# Antibody Fv design against an Idiomarina SUKH superfamily protein

Target, a SUKH superfamily protein from Idiomarina: MTPPDHNTDIVGKFIDVSLYRELAETIPDENLEVIEQIPQKDKEQIVNAYKPYLNGMELSPFAVTLGDNVLFTNSVGTVYYVDFDFGVFDMGRSLDEFVAELKNGL

Starting Fv, with heavy (HC) and light (LC) chains each numbered sequentially: VH: QVQLVQSGAEVKKPGASVKVSCKASGYTLTFDKVHWVRQAPGQGLEWIGEFFTLFSRSNYNEKFKSKATMTVDTSTNTAYMELSSLRSEDTAVYYCASKDHENPYPYLYYWGQGTLVTVSS VL: DIQMTQSPSSLSASVGDRVTITCSASSSGRYVYWYQQKPGKAPKLLIYDTSNLQSGVPSRFSGSGSGTDYTFTISSLQPEDIATYYCQQKYGRTLTFGQGTKVEIK

The two are predicted to dock like this:
């Protein structure tokens, strides 16, 4: 079994606004680029910083977009986009669906 | 109670640099953003940029991208803004500000008292 | 770049008058914020999220609007309301103030 390819992450991909109308109307295209995947060691710190914006949900962060916005999942894998100023957006996608859309929407 | 206390007024010659400090109390800068805003005499407010300590990331108004440098020293809970290559039109009051920490849509709620930077020959 | 065009740039009114200030954004945002700045002082947030009064702000102040067009009203101007008023919006990573409206007593 070969190790995972370093080039399998979602960094550099853009969230396709045609699938997420509320984002398209609120968040400029440049802030939809994924710029960083969040390692396990940083997750607690990011949750603490964003907690006031999570509407009481228990969410786990997995990626950062340009503009310091963060992608989270809930316990069943639903994806949320959280803007530090505009709040939380329910993406209505599982993590697997979301990742597939990112990779196909280049 | 949140307070932002800025360094005192500065008088500089054209071409010099200045570093304005903004000490925060009542919350930690480690997980938050600090904004910088200027106001030239008799003029309106201009947003210079923001620094987000969590990601060590600056986001500048394009007008100031080559003029201003923002940093935070978490050990002293103090934000800094350095202005380089000063010109007379950089004469202004410079404010640090932060959002309301309890509101997800907040705006610049806490303000420093302002620091007057005067640039004259 | 979003631009905030504030009107009028100045006005003079009598105590008790209704004062109206408008703010037009070059792009549709979600919320507008209104600040009061008295001479020699830092700005003070009066209205957040377009229409909500900040704690301790007198009820004679109000805000309304949506899309690109927003209005700030002082229902009965008082002597202590002499100040410059600013609208502000954030779109993406850019925070933009209107040019300001100076309010004076006749």
């Amino acid at each position: 079994m070969t190790p995972p390819d370093h080039n399998t992450d979602i960094v550099g991909k853009f969230i396709d606004v045609s699938l997420y109308r509320e984002l398209a109307e609120t968040i400029p295209d440049e802030n939809l680029e994924v710029i960083e995947q969040i390692p396990q060691k940083d997750k607690e710190q990011i949750v603490n910083a964003y907690k006031p914006y999570l509407n009481g949900m228990e969410l786990s962060p997995f990626a950062v977009t340009l503009g310091d916005n963060v992608l989270f999942t809930n316990s069943v894998g639903t994806v949320y986009y959280v803007d530090f100023d505009f709040g939380v957006f329910d993406m209505g996608r599982s993590l697997d669906e979301f990742v597939a859309e990112l990779k196909n929407g280049l | 109670q949140v307070q932002l206390v800025q360094s005192g007024a500065e008088v500089k010659k054209p071409g010099a640099s200045v570093k304005v400090s903004c000490k925060a109390s009542g919350y930690t800068l480690t997980f938050d953003k600090v904004h910088w805003v200027r106001q030239a005499p008799g003029q309106g407010l201009e947003w210079i940029g923001e620094f987000f300590t969590l990601f060590s990331r600056s986001n500048y108004n394009e007008k100031f991208k080559s003029k201003a440098t923002m940093t935070v020293d978490t050990s002293t809970n103090t934000a800094y803004m350095e202005l380089s290559s000063l010109r007379s039109e950089d004469t202004a009051v410079y404010y640090c500000a932060s959002k309301d920490h309890e509101n997800p849509y907040p705006y610049l709620y806490y303000w420093g008292q302002g620091t007057l930077v005067t640039v004259s020959s | 770049d979003i631009q905030m065009t504030q009107s009028p740039s100045s006005l003079s009114a009598s105590v008790g008058d209704r004062v109206t200030i408008t703010c037009s954004a070059s792009s549709s945002g979600r919320y507008v914020y209104w600040y009061q700045q008295k001479p020699g002082k830092a700005p003070k947030l009066l209205i957040y999220d377009t229409s909500n009064l900040q704690s301790g702000v007198p009820s004679r102040f109000s805000g309304s609007g949506s899309g690109t067009d927003y209005t700030f009203t002082i229902s009965s101007l008082q002597p202590e309301d002499i100040a410059t008023y600013y609208c502000q919006q954030k779109y993406g990573r850019t925070l933009t103030f209107g040019q300001g409206t100076k309010v004076e007593i006749k």

All structures here were computer models, and binding effects were predicted from them rather than measured.

## Around target Y50, F84 and D85

The first candidate applied HC F31I/F52L/F55R/P106I to the starting design, which served as the reference. HC F31 had touched target Q45 and A49, HC F52 and F55 had lain against target Y50 and D68, and HC P106 had grazed target D85. In the prediction, the set appeared severely detrimental to binding. No reliable complex emerged, perhaps because three aromatic rings were lost together.

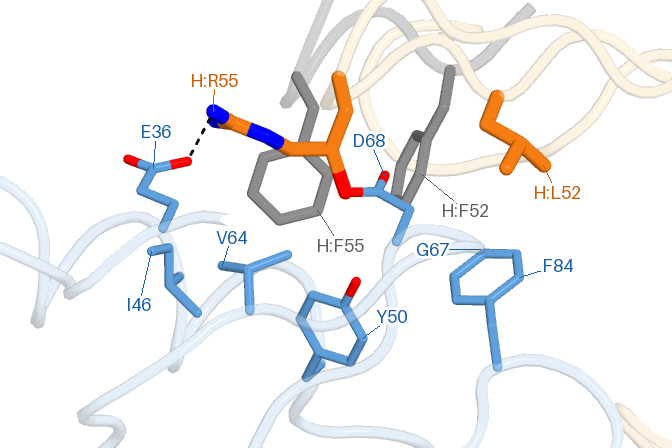
HC F55R and F52L near target Y50, D68 and F84, with old side chains gray, new ones orange and target residues blue. Each close-up shows one of several predicted models, with close polar atoms joined by dashes; the text counts only contacts that most of the models share.

HC K33R replaced a CDR-H1 lysine that rested on target F84. A note on this substitution: it weakened predicted affinity. The arginine kept that contact, formed a salt bridge with target D85 and hydrogen-bonded to the target G67 backbone, but HC F52 left target Y50. The bulkier cation may have gained its polar bonds at the cost of aromatic packing.

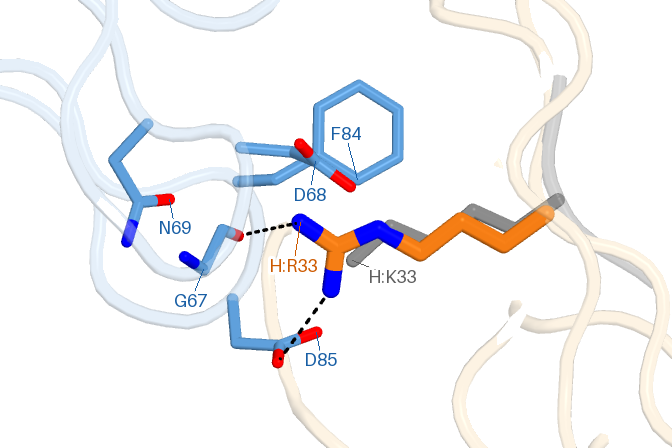
HC K33R with target G67, F84 and D85.

HC P104L changed a CDR-H3 proline lying against target Y53. It could be thought of as neutral for modelled binding. Leucine met the same tyrosine, suggesting that either nonpolar side chain sufficed. The reference kept proline.

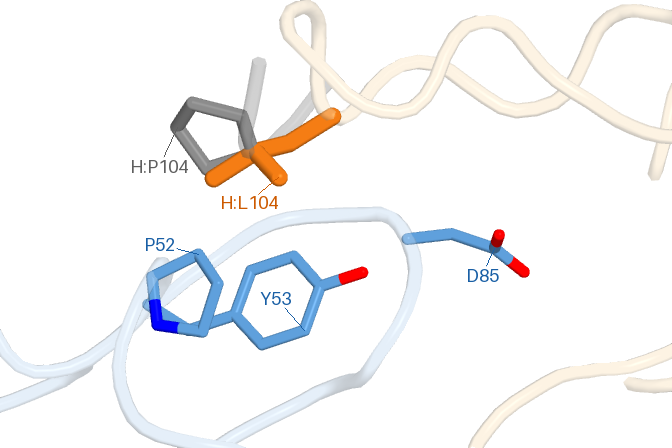
HC P104L with target P52, Y53 and D85.

Next came HC F52W/Y105P/Y107G with LC K90F. HC F52 had touched target Y50, D68 and F84, HC Y105 had met target F86, HC Y107 had skimmed target D85, and LC K90 had formed a salt bridge with that aspartate. The combination appeared highly detrimental to computed binding. Tryptophan kept the same partners, but the new CDR-H3 residues made no lasting contact, and LC F90 touched target D85 and F86 without pairing the charge. HC F55 also left target Y50, so several losses probably contributed.

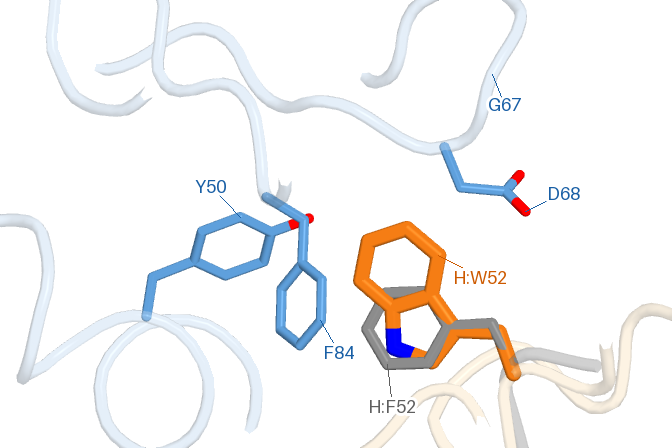
HC F52W with target Y50, D68 and F84.

HC K33D reversed the charge of the lysine on target F84. Of note, it sharply weakened predicted affinity. The aspartate still reached target F84 but sat close to target D85, where like charges probably repelled. HC F52 again lost target Y50.

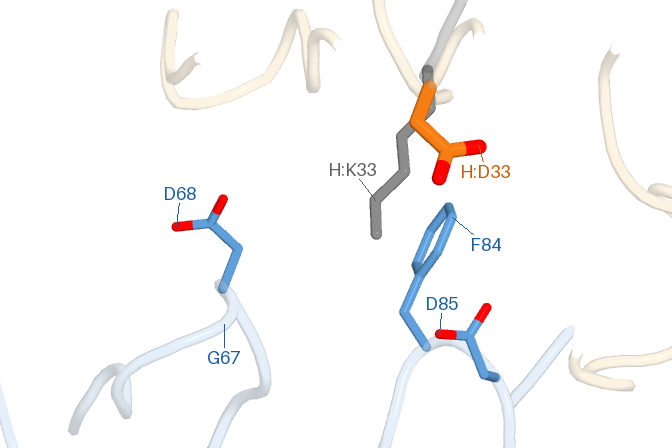
HC K33D with target D68, F84 and D85.

## CDR-H2 and the surface around target D68

HC K33V/F55V/Y107F was paired with LC R93I. In order, the old residues had touched target F84, the target patch of I46, Y50, V64 and D68, the edge of target D85, and target G67. This amounted to a major downgrade in modelled binding. The complex could not be placed with confidence. Valine may have been too small for the patch, though the other substitutions could have mattered as much.

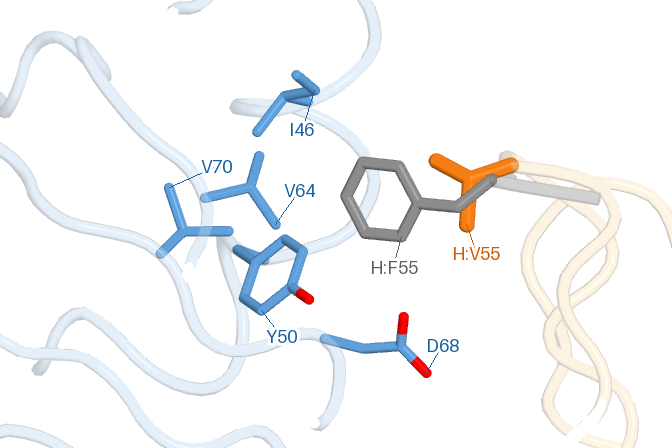
HC F55V, laid onto the reference pose, with target I46, Y50, V64 and D68.

HC F55G/R57L/Y105E with LC R30V altered the ring on that patch, an arginine salt-bridged to target D68, the tyrosine on target F86 and an arginine on target T26. The candidate appeared strongly detrimental to predicted binding. Its position on the target was unresolved. Removing both a hydrophobic anchor and a charge pair from CDR-H2 was a plausible cause.

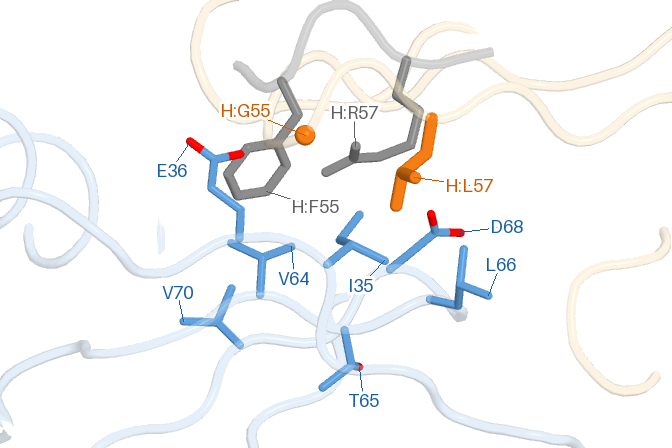
HC R57L and F55G with target E36, V64 and D68.

HC R57Q/Y105E with LC R30K/K90S changed the salt-bridge partners of target D68 (HC R57) and D85 (LC K90), along with the residues on target F86 and T26. The result to note was a steep fall in computed affinity. HC Q57 still touched target D68, but both salt bridges were gone, and the other new residues only brushed the target. HC E105 lay near target D85, so the shift toward negative charge likely suited this acidic surface poorly.

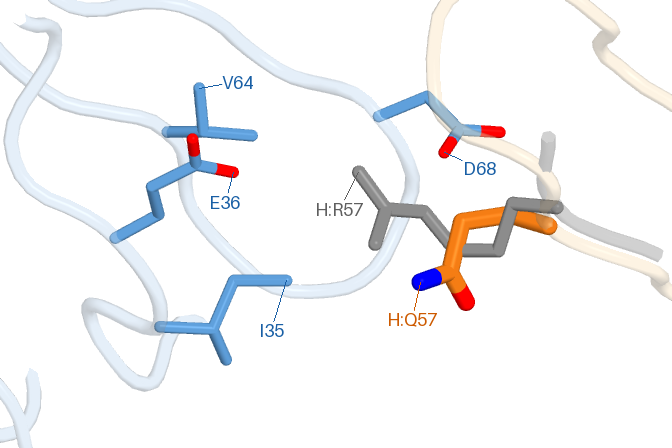
HC R57Q with target E36, V64 and D68.

HC F31Y/K33F/F55R came with LC K90H. The old HC residues had met target Q45 and A49, target F84, and the target Y50 patch, respectively, while LC K90 had paired with target D85. The set was best thought of as a large downgrade to predicted binding. Modelling gave no dependable arrangement. Losing two lysines while putting a charge on a mostly nonpolar patch may have been responsible.

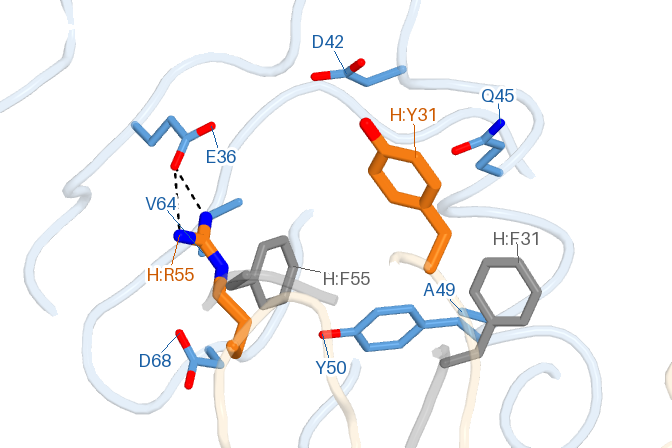
HC F55R and F31Y with target Q45, A49, Y50 and D68.

## CDR-L1, CDR-L3 and the neighboring HC loops

HC F31T/R57F/P106R was joined by LC R93Y. The original residues had contacted target Q45 and A49, target D68, target D85 (faintly) and target G67, respectively. Together the substitutions appeared very detrimental to modelled binding. LC Y93 gained hydrogen bonds to target N69 and D83, but the new HC residues made little contact and the salt bridge to target D68 disappeared. HC F52 also lost target Y50, and HC L54 lost target A49. The new bonds apparently could not offset this loosening.

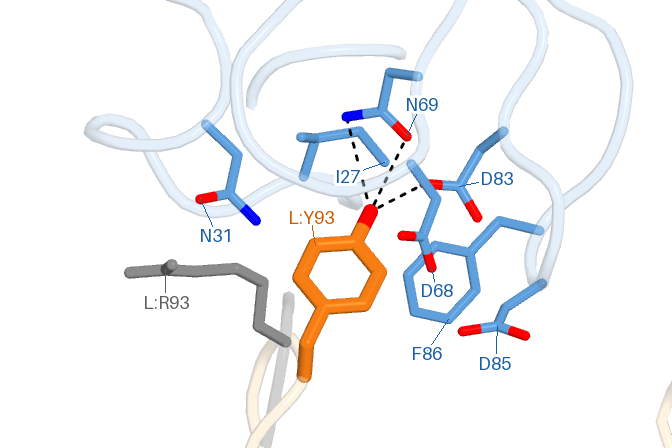
LC R93Y with target N31, N69 and D83.

LC R30K, now alone, replaced the CDR-L1 arginine against target T26. For this substitution, the note was that predicted affinity stayed about the same. Lysine kept the contact and added a hydrogen bond to the threonine, suggesting that either long cation served. Arginine was retained.

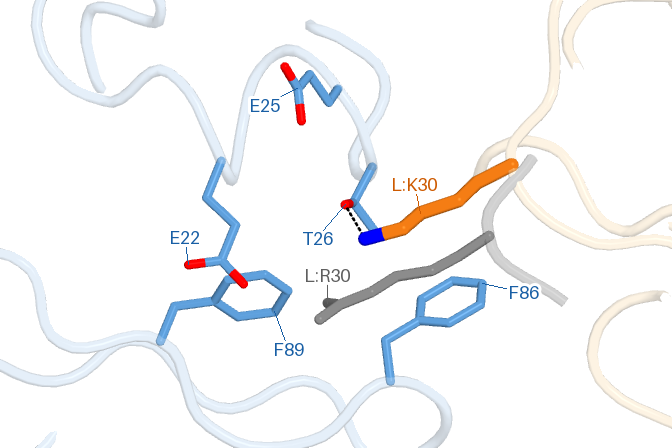
LC R30K with target E22, E25 and T26.

HC F55M exchanged the ring that touched target I46, Y50, V64 and D68. It proved a large downgrade to computed binding. Methionine reached all of these but target I46. Elsewhere, HC K33 gained a hydrogen bond to the target G67 backbone, and LC Y91 left target P28. Hydrophobicity alone seemed insufficient, and the flat, rigid shape of phenylalanine probably mattered.

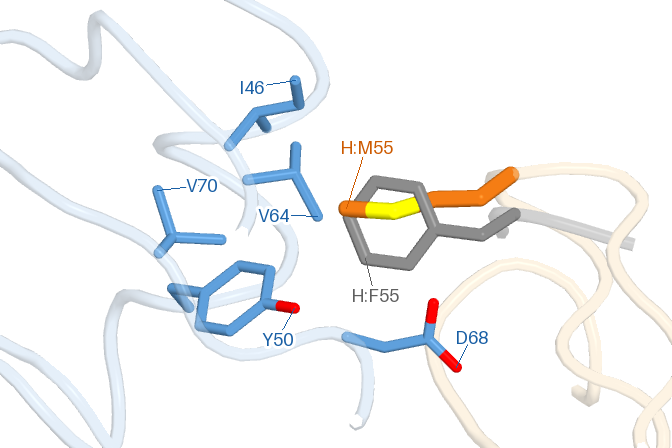
HC F55M with target I46, Y50, V64 and D68.

HC D32Y replaced a CDR-H1 aspartate that only grazed target F84. It appeared inconsequential for predicted binding and was not carried forward. Tyrosine made equally faint contact, so the position probably lay too far out to contribute much.

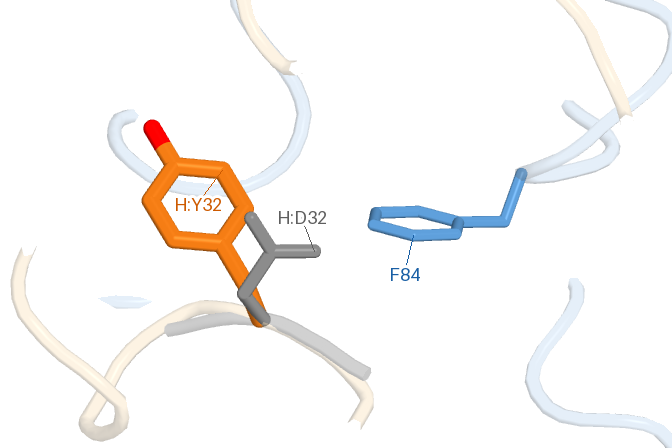
HC D32Y with target F84.

HC F52V/P106I was combined with LC K90S/G92P. HC F52 had spanned target Y50, D68 and F84, HC P106 had brushed target D85, LC K90 had paired with that aspartate, and LC G92 had made no consistent contact. Here the note was a much weaker predicted affinity. No trustworthy complex was obtained. The lost ring, the lost charge or altered loop shapes could each have contributed.

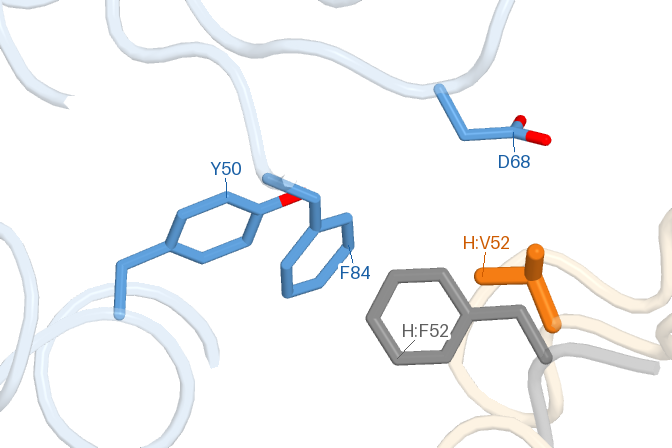
HC F52V with target Y50, D68 and F84.

## CDR-H3 and the adjoining aromatic contacts

HC R57I/P104F/Y105F with LC R93H replaced residues that had engaged target D68, Y53, F86 and G67, respectively. This could be thought of as a downgrade to modelled binding. HC F104 spread across target Y53 and D83 through V88, and HC F105 formed a backbone hydrogen bond with target D85. HC K33 took over the salt bridge to target D68, but HC F52 and F55 both left target Y50. The broader CDR-H3 contact may have come at the expense of CDR-H2.

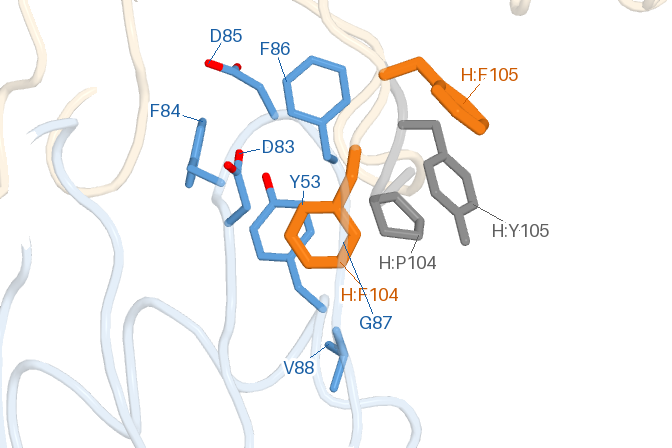
HC P104F and Y105F with target Y53, F84, D85 and F86.

HC Y105H changed only the tyrosine lying on target F86. It appeared beneficial to predicted binding, and this candidate became the reference. Histidine traded that contact for a backbone-to-backbone hydrogen bond with target D85. The same bond had occurred in poorer candidates, so it was not a full explanation. The smaller ring may have allowed it without disturbing CDR-H2.

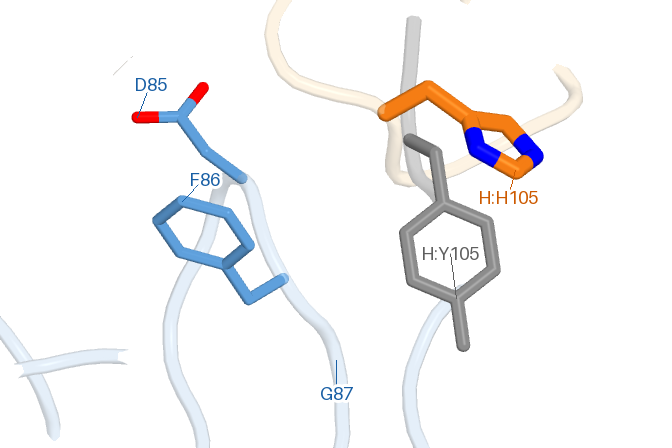
HC Y105H with target D85, F86 and G87.

HC F31Y/H101Y/N103I/Y109A was built on the new reference. HC F31 had touched target Q45 and A49, HC H101 had skimmed target P52, and the other two had no stable target contact. The note on this set was improved computed affinity, and all four substitutions were carried forward. HC Y101 lay against target P52 and F84, hydrogen-bonded to the target A49 backbone and made a backbone hydrogen bond to target Y53. HC Y31 met target N48 and A49, HC I103 brushed target Y53, and HC A109 stayed clear. The new contacts of HC Y101 offered a plausible reason, but no substitution was tested alone.

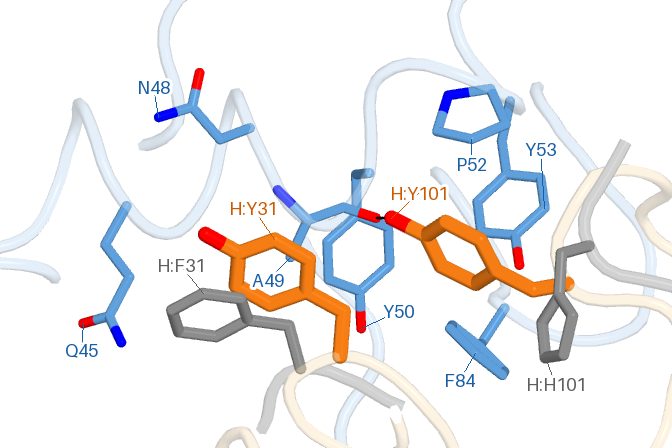
HC H101Y and F31Y with target N48, A49, P52, Y53 and F84.

HC K33N/F52Y/F55W/Y101M followed. In the reference, HC K33 had touched target F84 and paired with target D85, HC F52 and F55 had shared target Y50 and D68, and HC Y101 had made the contacts just described. The candidate was best seen as a major downgrade to predicted binding. HC W55 reached further, to target I46 and V70, and hydrogen-bonded to target Y50. However, HC N33 lost the salt bridge, HC Y52 left target Y50 and F84, and HC M101 kept only the backbone bond to target Y53. These losses probably outweighed the larger ring's gains.

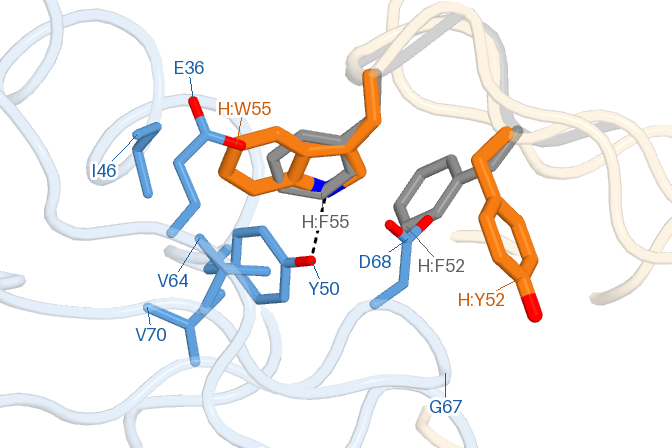
HC F55W and F52Y with target I46, Y50, D68 and V70.

## The interface as a whole

The best design carried HC F31Y/H101Y/N103I/Y105H/Y109A and an unchanged LC. It was predicted to bind better than the start, with a confidently modelled interface.

Its sequence: VH: QVQLVQSGAEVKKPGASVKVSCKASGYTLTYDKVHWVRQAPGQGLEWIGEFFTLFSRSNYNEKFKSKATMTVDTSTNTAYMELSSLRSEDTAVYYCASKDYEIPHPYLAYWGQGTLVTVSS VL: DIQMTQSPSSLSASVGDRVTITCSASSSGRYVYWYQQKPGKAPKLLIYDTSNLQSGVPSRFSGSGSGTDYTFTISSLQPEDIATYYCQQKYGRTLTFGQGTKVEIK

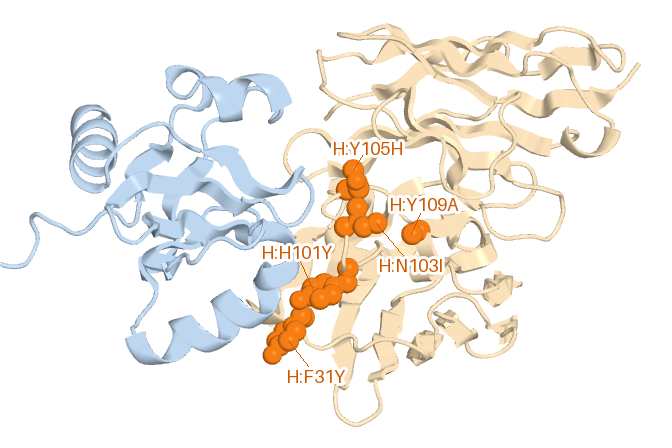
The final complex, with the target pale blue, the Fv pale orange and side chains that differ from the start as orange spheres.

The predictions favored phenylalanines at HC 52 and 55, with HC L54 alongside, to cover the surface around target Y50, V64 and F84. They also favored cations facing the acidic residues: HC K33 and LC K90 at target D85, and HC R57 at target D68 and E36. In CDR-H3, HC K99 held target Y53 and F84, histidine was preferred to tyrosine at HC 105, and tyrosine at HC 101 belonged to a beneficial set. HC 32, HC 104 and LC 30 each tolerated the single substitution tried.

The models argued against methionine at HC 55, arginine or aspartate at HC 33, and combinations that removed the salt bridges. Extra contacts elsewhere never improved predicted binding when HC F52 or F55 pulled away from target Y50.